Side-chain substitutions in a minibinder designed against cytidylate kinase

The target is cytidylate kinase from Eubacteriales, an enzyme that phosphorylates cytidine monophosphate; the sequence used may represent one domain of the protein. The site is largely helical, with Met73, Glu74, Val77 and Glu78 on one stretch and Pro88, Ala89, Ala92, Arg93, Leu96, Arg97 and Arg100 on another, which follows the loop residue Ser87. All structures and binding effects described here are computed, and none has been measured.

Target sequence: MLITIGHTYGSGGLEIGRRLAARLEIPCGDAESDEGAVRSLAGRGSCVVVGLCADHVLSGQPGLNRIFIHCGMEQRVERLMRERGLSPAEAAREALRQDRERARLYGLHTGAKWGEVGRYDLTVDSGPLGVSGTVELLSQFIALKTMRRRSKEAAHAGTTD

Starting binder sequence: SNVPPEFMLTPDELEIVKSLYVQLLEKLQREKEESGGKLAEEIDKKRDALIADFQKVLKEHEN

Computed backbone of the complex, before any changes:
């Protein structure tokens, strides 16, 4: 079971990834922008990988779940103000600067558009649900995907005789 | 504007930031109303600081 989490800056993506992994009883790794770290974490077995290009690096892996987390500027700014003591303008500039850099690096490494809806199996706005609600949603999504995969495998096993 | 080019917001980003300040001001107004006026002076100080911060951002992007 491989789960990748891309996220906008300040959206809670790393915390969501860690709590999701804890609920699923699998490791979580923060690969940031390091593609080698993504491969190393995934090579050890089931895990949640939080990383900029993890969706691209692990593309084609069977049972891969590609997730992207975002939220509105107000929630991101309030988080940054609380956690880093920034003014509203400073927090907004930092979030926008970080997202521009992420988009640039993603495009450079993948040739694709960062955060584009079609590149992920699920894209979630973490603002309305908060961290806890988003973790619950993702857990149900993973459970549904796992159940559908097992049903598909069972159907194939029944037809081989 | 004395803001270095690498720190300038694009037109779309500036609109996001404008919307942010409106949302923050509306939140302060709701907090003031919910307090029944008991926190009015404290909230008014926060509002004034926020307006000044917003005006600075707008001036930095004046063409």

The binder has 63 residues, so every residue numbered above 63 belongs to the target. In its first helix, Glu13 lies against target Leu96 and forms a salt bridge with Arg100, Ile16 contacts Met73, and Leu20 contacts Met73, Glu74 and Val77. Binder Tyr21 and Leu24 rest on target Pro88, with Tyr21 also hydrogen bonding to the Ala89 backbone, and Lys27 pairs with Glu78. From the second helix, Leu50 meets target Pro88 and Glu60 pairs with Arg93. Each trial is made on and compared with the baseline, the best design up to that point.

Trial 1, V17W+K27R, has a strongly negative predicted effect. In the baseline, binder Val17 only grazes target Ala92 and Leu96, while Lys27 forms its salt bridge with Glu78. The variant cannot be placed reliably on the target. Arginine preserves the positive charge, which makes the bulky tryptophan a plausible cause, but the two substitutions are not separated.

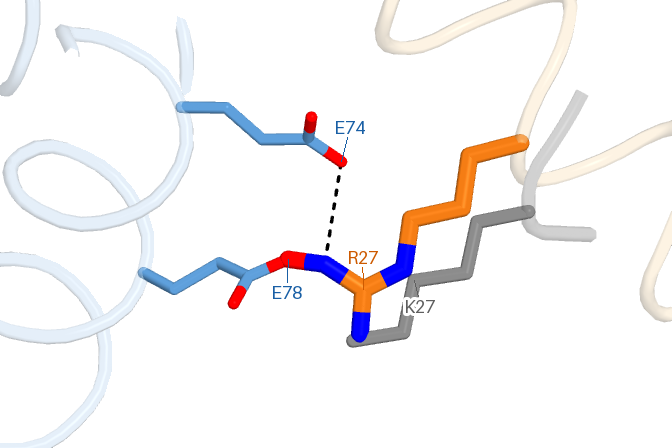
K27R near target Glu74 and Glu78, with the old side chain in gray, the new one in orange and target residues in blue. These views use one predicted model apiece and draw its polar contacts as dashes; the discussion ignores those that don't recur across predictions.

Trial 2, V17W+D53W, is expected to reduce affinity greatly. Binder Asp53, on the second helix, lightly contacts target Ser87, Pro88 and Ala89. With tryptophan replacing both it and Val17, no dependable binding arrangement emerges. Crowding is possible at either position, since a lightly engaged residue need not have much room around it.

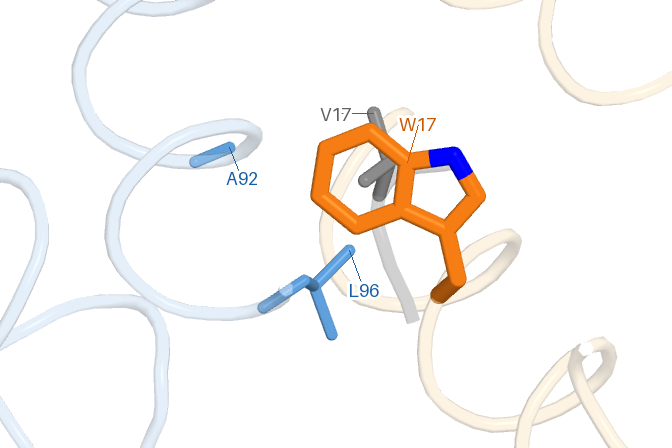
V17W with target Ala92 and Leu96.

For trial 3, K27M+D53N, the predicted effect is large and negative. Methionine cannot maintain the salt bridge to target Glu78, and asparagine keeps the shape of Asp53 without its charge. The binder's position becomes uncertain, and either loss of charge could be responsible.

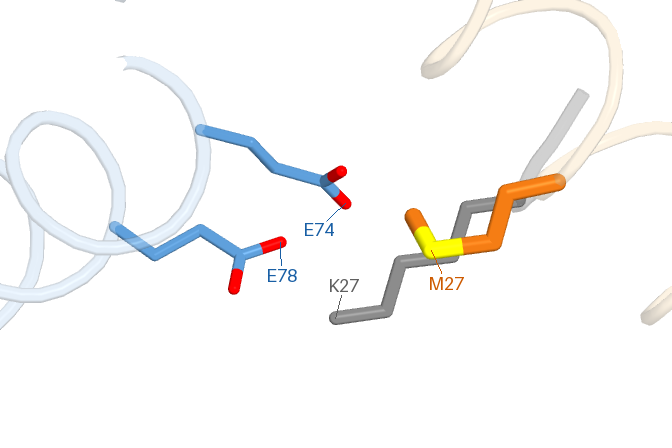
K27M beside target Glu74 and Glu78, with the variant overlaid on the earlier design's pose.

In trial 4, D53L alone is expected to reduce affinity sharply. Again the complex cannot be modelled with confidence. Leucine offers no hydrogen-bonding group to target Ser87 or to the backbone at the start of the adjoining helix, which suggests that the aspartate matters more than its faint contacts imply. The changes at position 53 might therefore account for trials 2 and 3 as well.

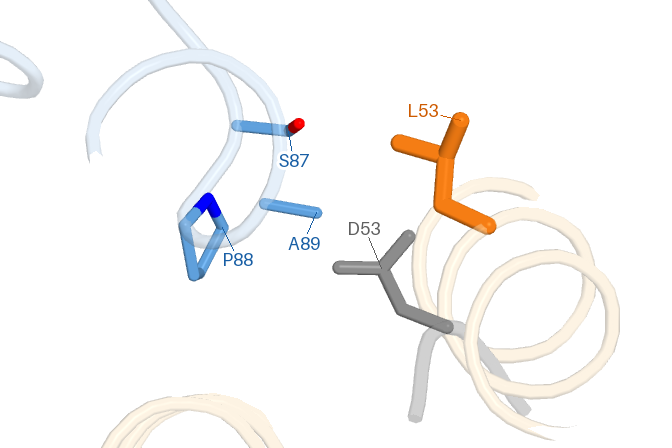
D53L with target Ser87, Pro88 and Ala89.

Trial 5, E6D, leaves predicted affinity about the same. Glu6, in the binder's N-terminal loop, brushes target Arg100, whereas the shorter aspartate makes no persistent contact. Neighbouring Phe7 comes to lie against target Arg93. The exchange of peripheral contacts appears unimportant, and the starting design remains the baseline.

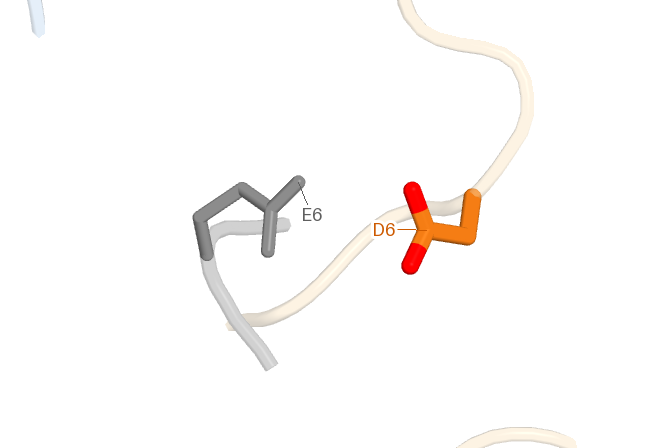
E6D, with the old binder overlaid on the new pose and no target residue near enough to be drawn.

The predicted effect of trial 6, I16L, is essentially neutral. Leucine retains the isoleucine's contact with target Met73 and also reaches Leu96, while binder Leu9 meets Arg93 and Leu24 meets Glu78. Both isomers seem to suit this nonpolar patch. The added contacts bring no evident advantage, and Ile16 is retained.

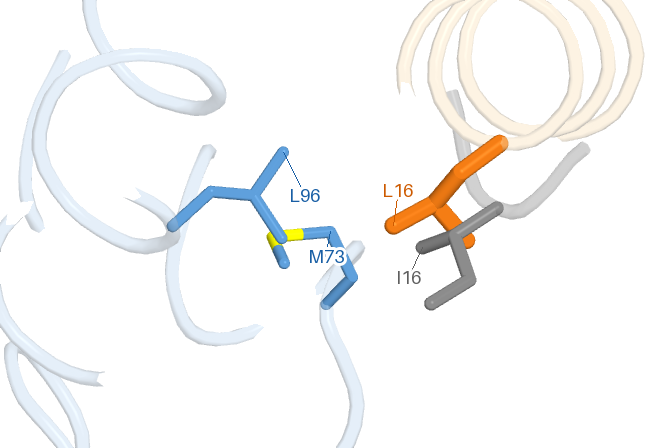
I16L with target Met73 and Leu96.

Trial 7, Q23H+E60N, is expected to make little difference to affinity. On the binder's first helix, His23 sits against target Glu74, which the glutamine scarcely reached. On the second, Asn60 gives up the salt bridge to Arg93. Binder Leu9 gains contact with Arg93, and Leu20 shifts from Met73 to Pro88. Gains and losses may cancel, or both substitutions may matter little; neither is kept.

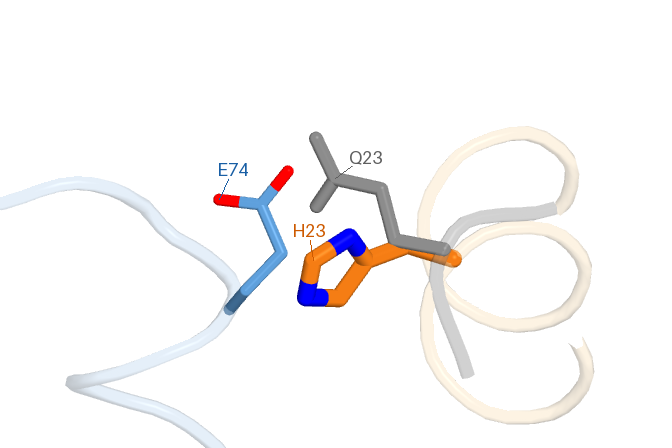
Q23H next to target Glu74.

Trial 8, F7N+Y21I, has a strongly positive predicted effect. Binder loop residue Phe7 only skims target Arg93, and Asn7 is similarly loose near Arg93 and Arg97. Ile21 has no lasting target contact, surrendering the tyrosine's packing on Pro88 and its hydrogen bond to the Ala89 backbone. The gains lie elsewhere: binder Ile16 reaches Leu96, Lys27 forms a salt bridge with Glu74, and Asp53 hydrogen bonds to Ser87, while Leu20 leaves Val77 and Leu24 leaves Pro88. Removing an aromatic ring may let the helices settle more favorably, although neither substitution can be credited alone. Both enter the new baseline.

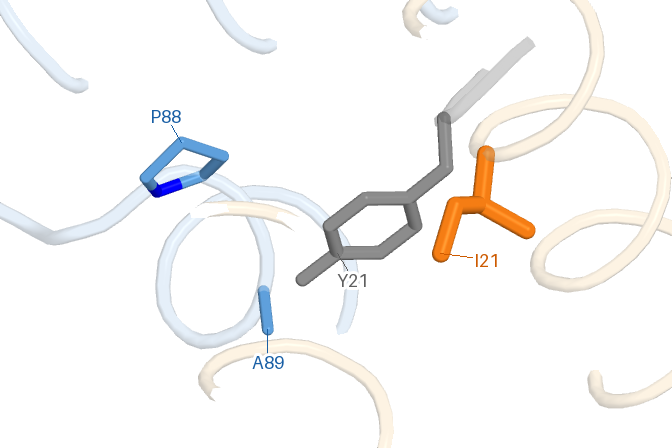
Y21I with target Pro88 and Ala89.

Trial 9, L24Y+E60F, is expected to reduce affinity substantially. Binder Leu24 now lies against target Glu74; tyrosine instead hydrogen bonds to Glu78 and contacts Pro88. Phe60 rests on Arg93 but cannot form the glutamate's salt bridge. Binder Val17 and Ile21 gain Ala89, and Leu20 trades Met73 for Val77, but Lys27 loses Glu78 and Phe54 loses the contact it has with Pro88 in this baseline. One or both rings may disturb the seating of the helices.

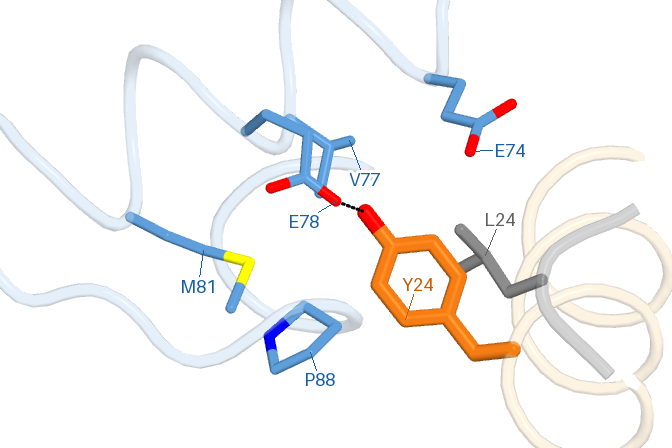
L24Y among target Glu74, Val77, Glu78, Met81 and Pro88.

In trial 10, K27L has a large negative predicted effect. The baseline lysine bridges to both target Glu74 and Glu78, and with leucine in its place no reliable complex is obtained. This single substitution supports the inference that the acidic patch needs a positively charged partner.

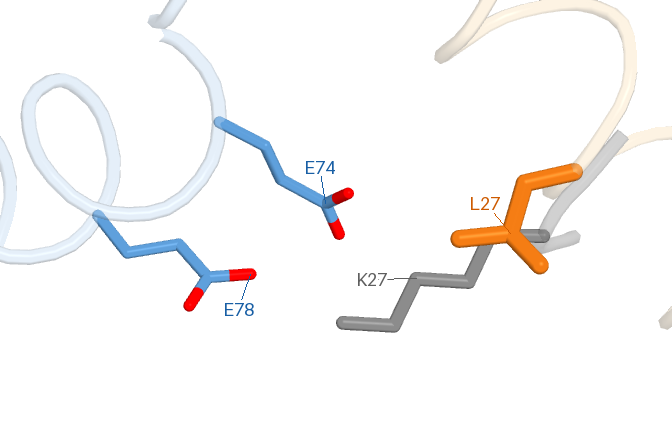
K27L beside target Glu74 and Glu78, with the variant overlaid on the earlier design's pose.

A marked reduction in affinity is expected from trial 11, L24A. Alanine falls short of target Glu74, against which the leucine packs. Binder Leu20 gains Val77, but Lys27 loses its bridge to Glu78, and Phe54 separates from Pro88 and Ala89. Leu24 may thus act as a spacer that positions both helices, with a methyl group too small for that role.

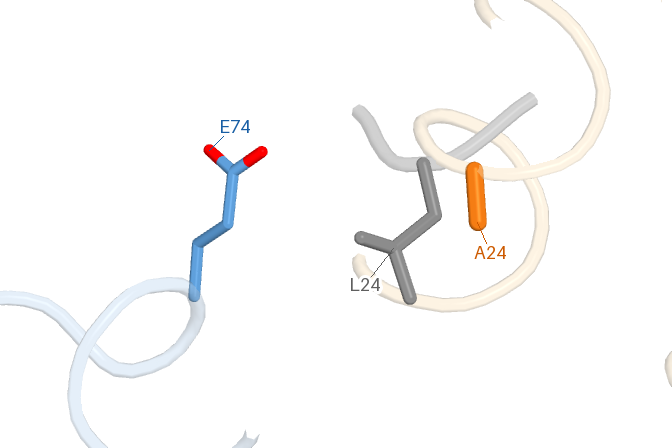
L24A with target Glu74.

Trial 12, M8W+V57D, is strongly negative in its predicted effect. Binder loop residue 8 hydrogen bonds to target Arg100 through the backbone, and this survives the change to tryptophan. On the second helix, Val57 is only marginally in contact with Ala89 and Arg93, whereas Asp57 packs on the former and forms a salt bridge with the latter. Binder Val17, Leu20 and His61 also gain contacts. However, the Lys27–Glu78, Asp53–Ala89 and Phe54–Pro88 contacts disappear. These losses may outweigh the new ion pair, though which substitution causes them is unresolved.

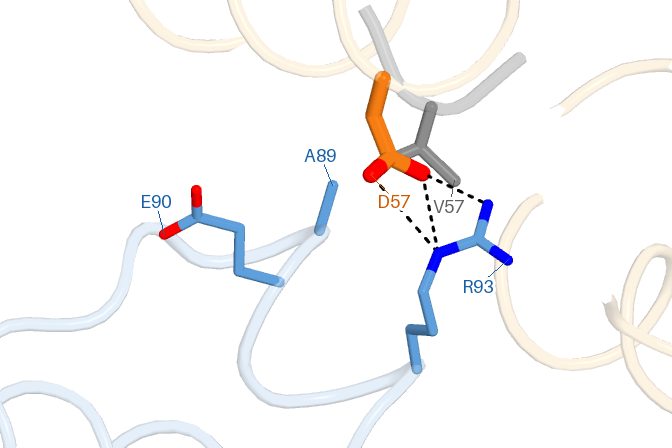
V57D with target Ala89, Glu90 and Arg93, the old binder overlaid on the new pose.

Trial 13, N7F+E13I, is expected to lower affinity considerably. It restores the original phenylalanine to the binder loop and replaces Glu13, which contacts target Leu96 and pairs with Arg100. The variant has no well-defined placement. Losing the salt bridge is a reasonable explanation, but the return of Phe7 could also contribute.

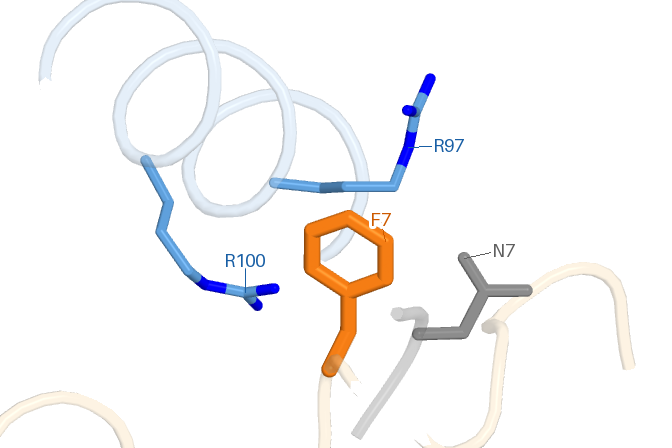
N7F near target Arg97 and Arg100, with the variant overlaid on the earlier design's pose.

For trial 14, K27E+F54L, the predicted effect is strongly negative. Binder Glu27 replaces the salt bridges to the acidic patch with a like charge close to target Glu74. Leu54 fails to hold the phenylalanine's contacts with Pro88 and Ala89. Binder Leu20 and Leu24 regain Val77 and Pro88, respectively, evidently without compensating. Repulsion and lost packing are both plausible causes.

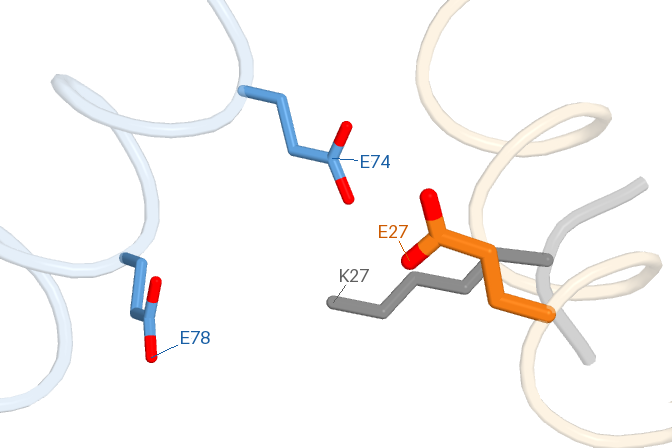
K27E facing target Glu74 and Glu78.

Trial 15, I16R, produces no appreciable change in predicted affinity. Binder Ile16 contacts target Met73 and Leu96; arginine keeps only Leu96 and brings its charge near Arg76. Its aliphatic stem may supply enough packing while the flexible tip remains solvated. The baseline is unchanged.

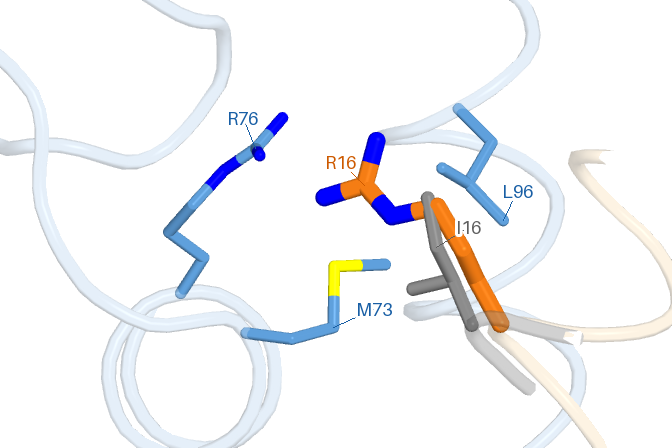
I16R with target Met73, Arg76 and Leu96.

Trial 16, V17F, is expected to enhance affinity. Binder Val17 makes only glancing contact with target Leu96, whereas the phenyl ring lies on Ala89 and Ala92, and binder Glu13 adds packing against Arg100. The small alanine side chains probably leave a shallow nonpolar recess that the ring can fill. The earlier tryptophan may have been too large, although it was only tried with other substitutions and with Tyr21 still present. V17F joins the baseline.

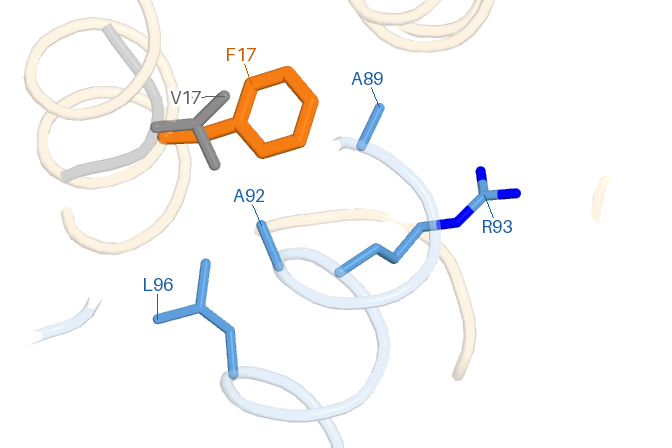
V17F with target Ala89, Ala92, Arg93 and Leu96.

Trial 17, E6Q+I16Y, has a negative predicted effect. Binder Glu6 here makes a backbone hydrogen bond to target Arg100, while Gln6 only brushes Arg97 and Arg100. Tyr16 adds Met73 to the existing Leu96 contact, Lys27 gains packing on Glu74, and Leu20 loses it. Removing a negative charge near the arginines or enlarging residue 16 could be unfavorable, but the contacts do not settle which.

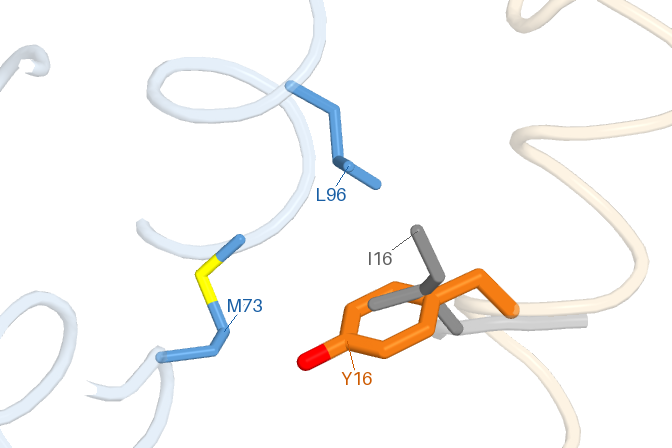
I16Y with target Met73 and Leu96.

In trial 18, F17Y is expected to reduce affinity greatly. The ring still covers target Ala89 and Ala92, but binder Asp53 loses its hydrogen bond to the Ala89 backbone and Phe54 loses Pro88 and Ala89. The added hydroxyl may be poorly accommodated in this nonpolar space, displacing the second helix.

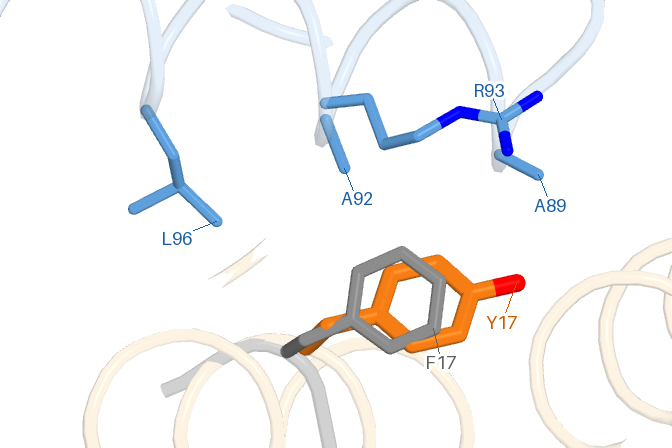
F17Y with target Ala89, Ala92, Arg93 and Leu96.

The best design overall is that of trial 16, carrying F7N+V17F+Y21I. Its interface is modelled with confidence, and its predicted binding is far better than that of the starting design.

Final binder sequence: SNVPPENMLTPDELEIFKSLIVQLLEKLQREKEESGGKLAEEIDKKRDALIADFQKVLKEHEN

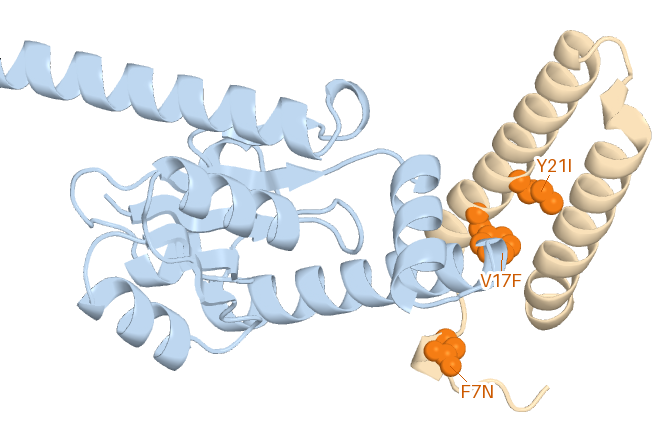
The whole final complex, with the target in pale blue, the binder in pale orange and side chains that differ from the start as orange spheres.

The predictions favor a binder with a nonpolar centre flanked by complementary charges. At the centre, they favor phenylalanine at binder position 17 over target Ala89 and Ala92, with Leu50 on Pro88 and Phe54 on Pro88 and Ala89. Asp53 supplies hydrogen bonds to Ser87 and the Ala89 backbone. On the acidic side, Leu20 and Leu24 provide aliphatic packing around target Met73 and Glu74, and Lys27 provides the positive charge. On the basic side, Glu13 pairs with Arg100 and Glu60 with Arg93, although the latter pair appears more dispensable, and the binder's N-terminal loop adds packing and backbone hydrogen bonds. Asn7 and Ile21 are favored as a pair, while position 16 tolerates isoleucine, leucine or arginine.

The predictions argue against a nonpolar or acidic residue at binder position 27, a hydrophobic one at 53, alanine at 24, and tyrosine or possibly tryptophan at 17. They also disfavor substitutions that gain a local contact while lifting binder Phe54 off target Pro88, a loss shared by several of the variants with the weakest predicted binding.